# Tuning a minibinder against FliT

Our target is the flagellar protein FliT, from a Pseudomonadota bacterium.

Target sequence: MRGGINGTGDAEMGAEVLNLYESIADASARMLAAARRGDWDALIEAEKECARRVERLKAQRVDGPLGDEIDRRRRDIILTVLEHDAEIRELTQPWMARLEWLLNAAAAGRRVEQAYR

Starting binder: DKDEKIEDKLLKKFFKRREREAKRAKKIVKRLKKALKKLHPDDPKERKRFIAILDVLETLVDIRMVLLKELIKDADDKEKKKKKKKKKKKKK

Structure prediction before any mutation:
């Protein structure tokens, strides 16, 4: 049974918001760890969980400040997730470059093949 | 005070620039997925792997945009708070 925080809606809202951001950071950390070890199956699974938690954040959008400490911690967590995002992008860049090269080569090959028919 | 106001405006412009870049990245990822689906690959497993990685990258772009919107909103709220303080000072 969840112990209710009775009497202050702002304090309960703040704790729920921080918990959600922390859960997103946890999911993004798992994504980064998977990317670092090249475990693409684990990355795909961790991404699904991260996406689900982000959709909850979009649904629970909160207007206005929640207090200096909560707002500071929220901002710190946001920056941490953006750092994870940047490193994951760097780690996946060789895959993206290979994919773009393959797609360009396939398109060029199709045009050349048509010309020689 | 002046320096803080200028710094806040620059941070807001930076976050908005990052958001525009994320929107362009999403368009690129979507275009690559469409092109990959039309390709007749020699290895269907590799095609599936590329599609899955592109799905990961699209989710990362969506996360980035959500979080940047939060940072932009924080900058907007801070700017409105300063304008209210400035109006109070003028009434003195």
């Amino acid at each position: 049974m969840r112990g209710g925080i009775n009497g202050t809606g702002d304090a309960e809202m703040g704790a729920e918001v921080l918990n959600l951001y922390e859960s997103i950071a946890d999911a993004s950390a798992r994504m980064l760890a998977a990317a670092r070890r090249g475990d693409w199956d684990a990355l795909i699974e961790a991404e699904k969980e991260c996406a689900r938690r982000v959709e909850r954040l979009k649904a629970q959008r909160v207007d206005g400040p929640l207090g200096d400490e909560i707002d500071r911690r929220r901002r710190d967590i946001i920056l941490t997730v953006l750092e994870h995002d940047a490193e994951i992008r760097e780690l996946t860049q060789p895959w993206m470059a290979r994919l773009e090269w393959l797609l360009n080569a396939a398109a060029a090959g199709r045009r050349v093949e048509q010309a020689y028919r | 005070d002046k320096d803080e106001k200028i710094e806040d405006k620059l941070l807001k412009k930076f976050f908005k620039r990052r958001e525009r870049e994320a929107k362009r990245a999403k368009k690129i990822v979507k275009r690559l997925k469409k092109a990959l689906k039309k390709l007749h690959p020699d290895d269907p497993k590799e095609r599936k792997r590329f599609i899955a990685i592109l799905d990961v990258l699209e989710t990362l772009v969506d996360i980035r945009m959500v979080l940047l919107k939060e940072l932009i909103k924080d900058a907007d709220d801070k700017e409105k708070k300063k304008k209210k303080k400035k109006k109070k000072k003028k009434k003195k």

Every structure and outcome here is a computed prediction rather than a measurement.

## Step 1: F50L, L54W, L71E

With F50L, L54W and L71E, we get a weaker predicted binder than our starting design. Phe50 rests against the target's Trp95, Arg98, Leu99 and Leu102, while the smaller leucine reaches only Trp95. Trp54 loses target Met96, and Glu71 gains a salt bridge to target Arg75. The lost packing may outweigh that new pairing.

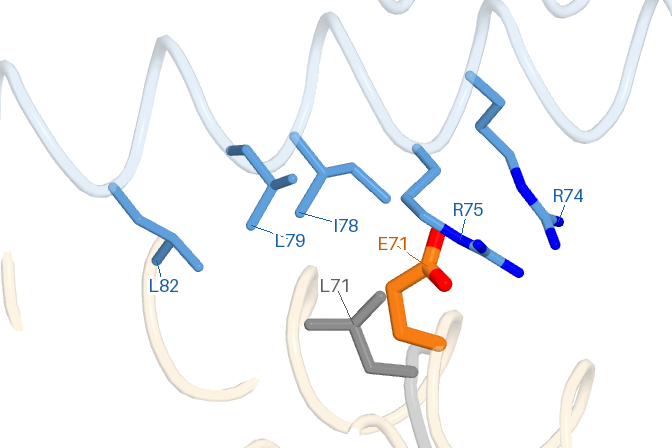
L71E near target Arg75 and Ile78, with the old side chain gray, the new one orange and target residues blue. In every panel, a dashed line is a polar contact in that particular model; the discussion ignores those that don't recur across predictions.

## Step 2: L60N

Here's the takeaway for L60N: predicted binding holds steady. Leu60 sits against the target's Met31 and Ile88, which asparagine only grazes. That hydrophobic contact seems dispensable, but nothing is gained, so we keep the starting design.

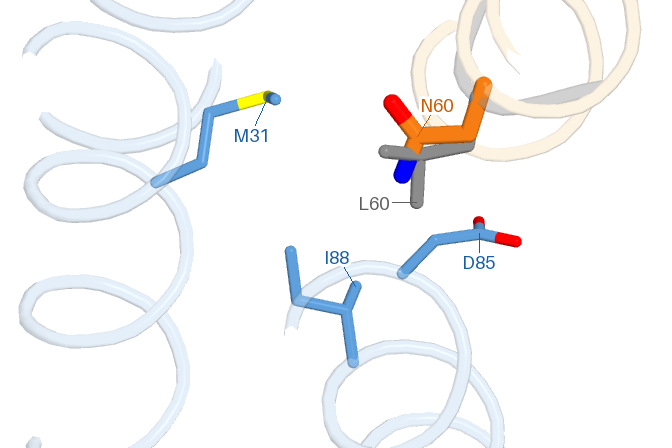
L60N beside target Met31, Asp85 and Ile88.

## Step 3: L57R

The predicted binding verdict on L57R: improved. Leucine touches the target's Thr92 and Met96. Arginine keeps Met96, lies along target Arg89, and hydrogen-bonds to that residue's backbone and to target Thr92 and Gln93. Its long stem and polar tip plausibly suit this partly greasy, partly polar patch. We carry L57R forward as the running best.

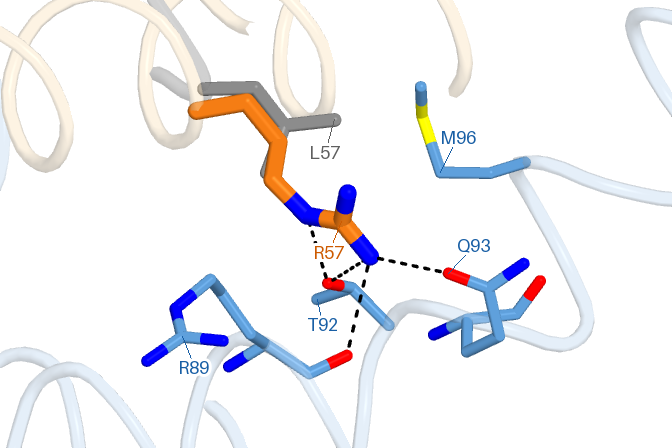
L57R among target Arg89, Thr92, Gln93 and Met96.

## Step 4: L36I, E46Y, L54Y

Introducing L36I, E46Y and L54Y sharply lowers the binder's predicted affinity. Ile36 settles against target Leu99, but Tyr46 gives up the salt bridge to target Arg98, and Tyr54 loses leucine's hold on target Met96 and Leu99. Either loss could matter, and we can't separate them.

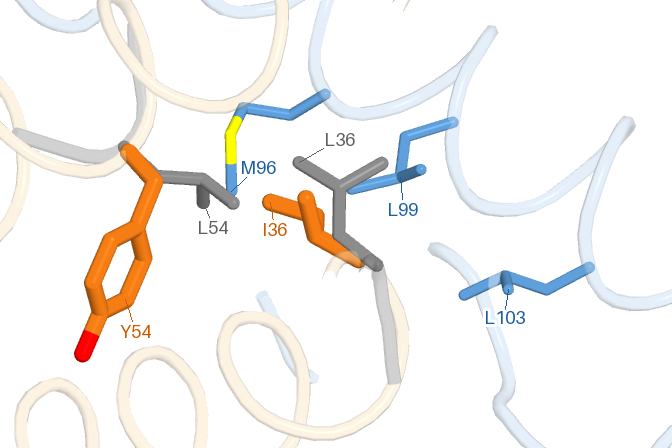
L54Y and L36I with target Met96, Leu99 and Leu103.

## Step 5: R49W, D55N, R57W

The variant with R49W, D55N and R57W is expected to bind about as readily as the running best. Trp49 retains the target's Trp40 and Trp95, while Asn55 removes a negative charge beside target Glu47. Trp57 preserves arginine's packing and its hydrogen bond to target Thr92, so it may do much the same job. We stay with Arg57.

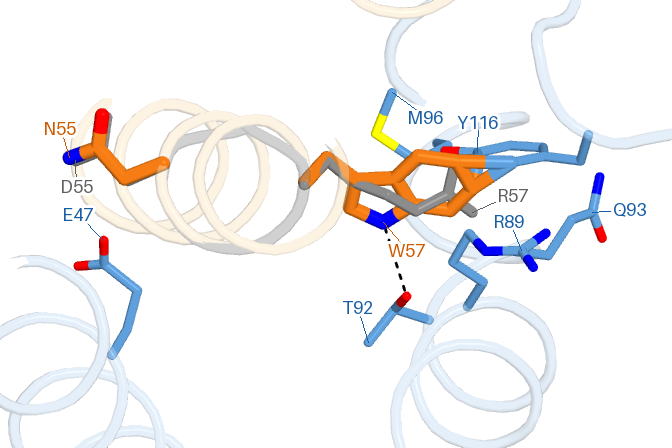
R57W and D55N with target Glu47, Arg89, Thr92 and Met96.

## Step 6: F50Q, L54M, L60F

With F50Q, L54M and L60F, the binder is predicted to be weaker than the running best. Met54 adds target Trp95, and Phe60 adds target Ser28 and Met31. But Gln50 keeps only Trp95, and the binder's Glu46 loses its salt bridge. Perhaps extra packing elsewhere can't replace what Phe50 covers.

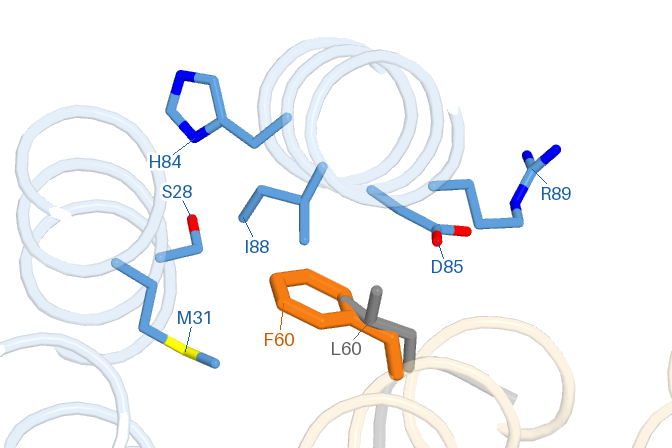
L60F among target Ser28, Met31, Asp85 and Ile88.

## Step 7: A52M

The takeaway for A52M is that modelled binding hardly moves. Alanine already meets target Ile44, and methionine extends to target Trp40 as well. The longer reach brings no evident benefit, so alanine stays.

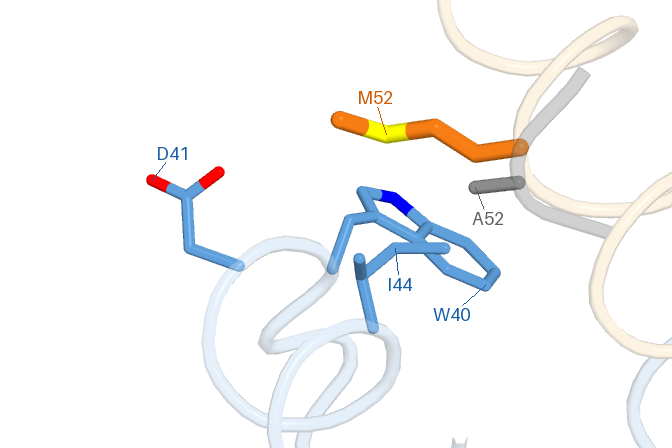
A52M beside target Trp40, Asp41 and Ile44.

## Step 8: L11Q

Our verdict on L11Q: predicted binding is steady. In the binder's first helix, neither Leu11 nor its replacement makes lasting contact with the target, which probably explains the indifference. We leave this mutation behind.

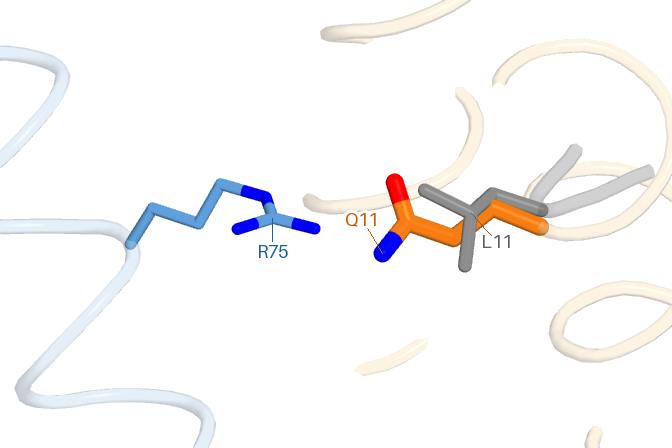
L11Q with target Arg75.

## Step 9: R49G, L60D, K81Y

Putting R49G, L60D and K81Y into the binder lowers its computed affinity. Glycine gives up most of Arg49's packing against the target's Trp40 and Trp95, while position 81 has little contact to lose. Asp60 places a negative charge beside target Asp85. Since the similarly sized, neutral asparagine is tolerated there, repulsion is a reasonable suspect, alongside the lost packing.

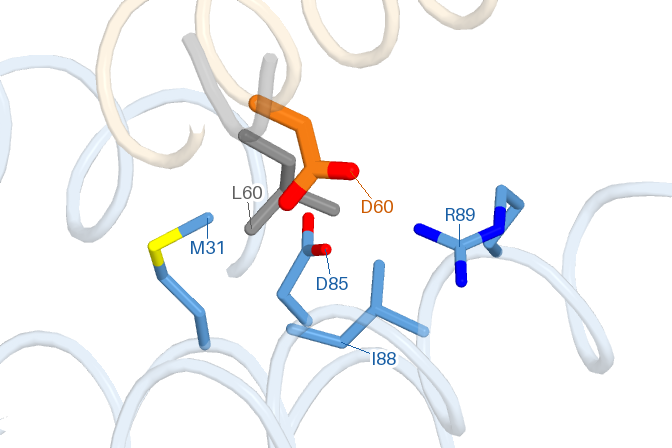
L60D near target Met31, Asp85, Ile88 and Arg89.

## Step 10: D55H, R64Q, K73W

The variant carrying D55H, R64Q and K73W is predicted to associate less readily than the running best. His55 only brushes target Glu47, and Trp73 trades a backbone hydrogen bond for packing against a target loop. Gln64 hydrogen-bonds to target Arg89 but forfeits arginine's salt bridge to target Asp85, which may be the costly part.

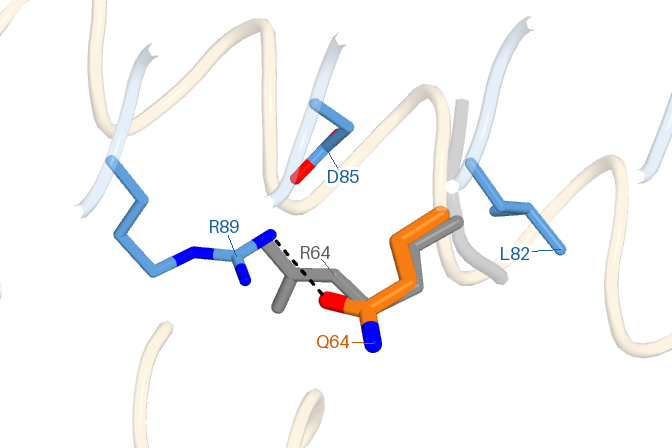
R64Q beside target Leu82, Asp85 and Arg89.

## Step 11: V56Y, L60E, L71Q

With V56Y, L60E and L71Q, we have a far weaker predicted binder than the running best. Tyr56 extends valine's reach to the target's Met31 and Ile88, and Gln71 keeps leucine's neighbors. Glu60 pairs with target Arg89 but again brings an acid near target Asp85, and the binder's Arg57 loses its hydrogen bond to target Gln93. Repulsion, or crowding by the tyrosine, could be responsible.

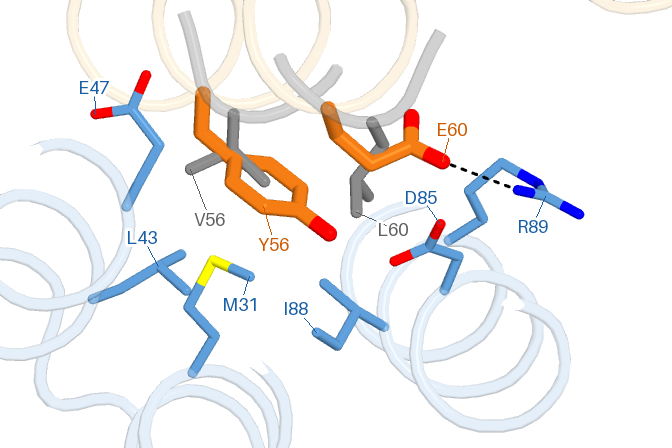
V56Y and L60E with target Met31, Glu47, Asp85, Ile88 and Arg89.

## Step 12: F50M, L60D, R64I

Here's the takeaway for F50M, L60D and R64I: predicted binding deteriorates. Met50 holds the target's Trp95 and Leu99 but lets go of Arg98 and Leu102. Asp60 now lies near another acid, target Glu47, and Ile64 touches target Asp85 without pairing with its charge. Each could contribute.

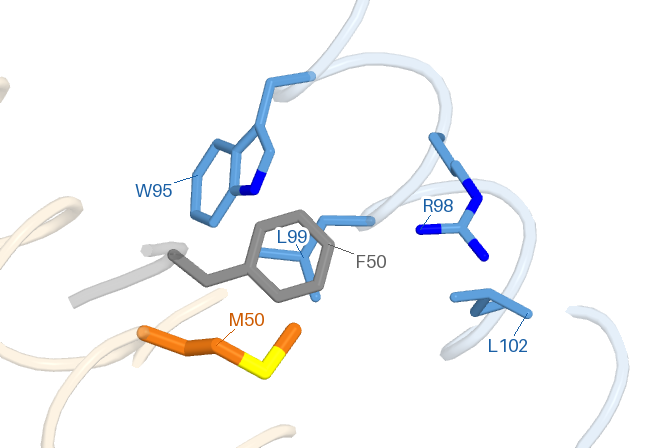
F50M against target Trp95, Arg98, Leu99 and Leu102.

## Step 13: K48E, R49M, R64H

The computed binding verdict on K48E, R49M and R64H: worsened. Met49 preserves contact with the target's tryptophans, but Glu48 loses lysine's salt bridge to target Asp41 and its contact with target Ile44. His64 hydrogen-bonds to target Asp85 and Arg89 in place of the Asp85 salt bridge. The target's acids seem to prefer positive partners.

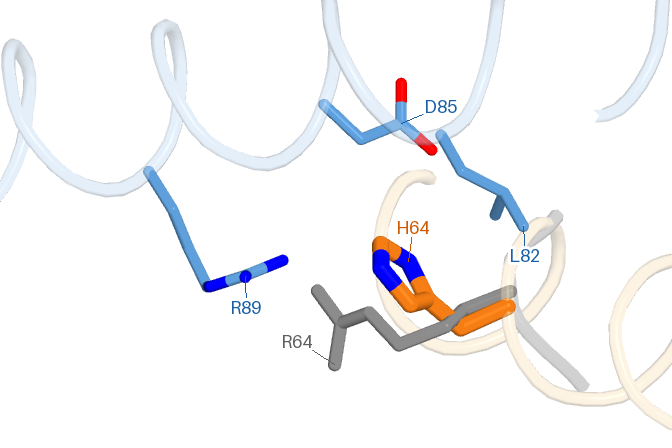
R64H near target Leu82, Asp85 and Arg89.

## Step 14: E46Y, R49N, F50W

Introducing E46Y, R49N and F50W reduces predicted affinity. Asn49 and Trp50 touch the same target residues as their predecessors, so those contacts don't explain the drop. Tyr46 again loses the salt bridge to target Arg98, a plausible cause that we haven't isolated.

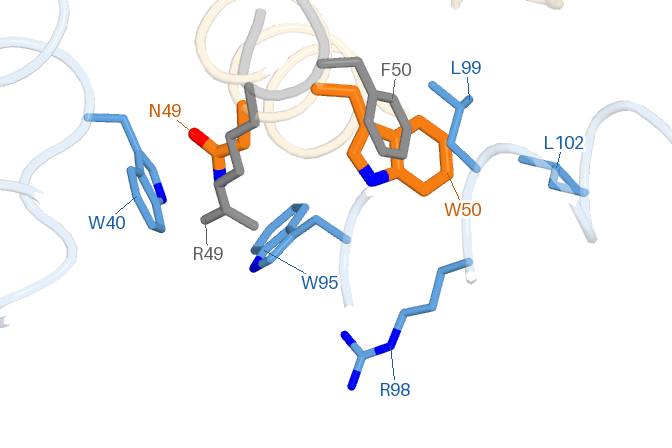
F50W and R49N with target Trp40, Trp95, Arg98, Leu99 and Leu102.

## Step 15: R18K

The R18K variant is expected to associate as readily as the running best. Arg18, in the binder's first helix, sits near the similarly charged target Arg89, while lysine makes no consistent contact. Any repulsion relieved appears minor, and we keep arginine.

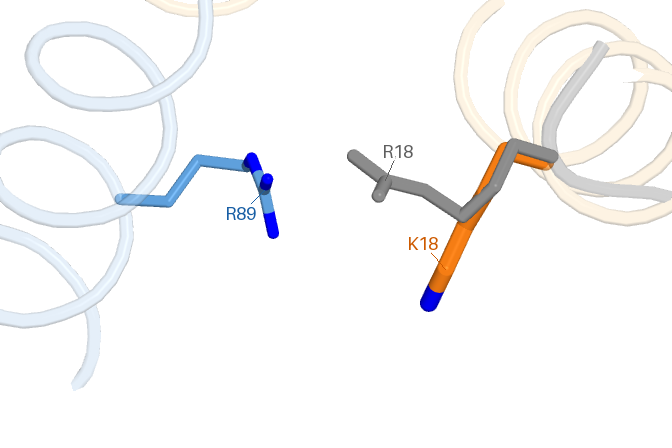
R18K with target Arg89.

## Step 16: L32M, I63L, D74Q

With L32M, I63L and D74Q, the binder is predicted to be stronger than the running best. Leu32, in the first helix, touches only target Glu100, whereas methionine also reaches the hydrophobic Met96, Leu99 and Leu103. Leu63 keeps target Val54 and exchanges Cys50 for Ile24 and Val81. Gln74 trades a salt bridge with target Arg74 for hydrogen bonds to target Arg75 and the backbone of Asp71. Fuller hydrophobic packing may explain the gain, but the credit belongs to the set, and we carry all three forward.

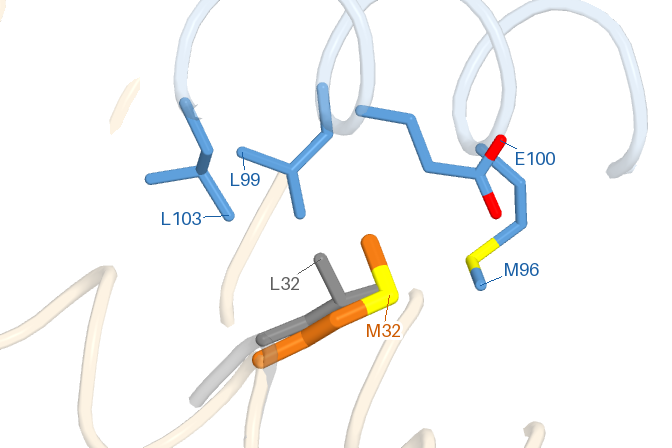
L32M against target Met96, Leu99, Glu100 and Leu103.

## What FliT wants from a binder

Our best design combines L32M, L57R, I63L and D74Q. It is predicted to bind better than the start, and its interface is modelled with confidence.

Final binder: DKDEKIEDKLLKKFFKRREREAKRAKKIVKRMKKALKKLHPDDPKERKRFIAILDVRETLVDLRMVLLKELIKQADDKEKKKKKKKKKKKKK

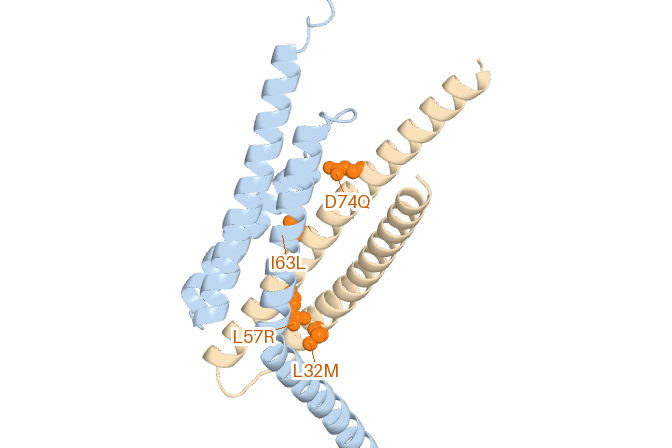
The final complex, with the target pale blue, the binder pale orange and the side chains changed by L32M, L57R, I63L and D74Q as orange spheres.

So what do the predictions favor? The binder's second helix carries most of the interface. Toward one end, they favor Phe50 and Leu54, joined by Met32 from the first helix, covering the target's hydrophobic surface around Trp95, Met96 and Leu99. Farther along, the favored design has aliphatic Leu63 and polar Gln74, though these and Met32 are supported only as a group.

The clearest lesson is binder position 57, where arginine alone improves predicted binding, apparently by both packing and hydrogen-bonding. The predictions also favor keeping Glu46 opposite target Arg98, Arg64 opposite target Asp85, and an uncharged residue at binder position 60. The single mutations at binder positions 11, 18 and 52 make little difference.

Our cautions come from combined mutations, so hold them more loosely: the predictions lean against replacing the binder's Phe50, putting large aromatics at 54, placing an acid at 60, or giving up the salt bridges at 46 and 64.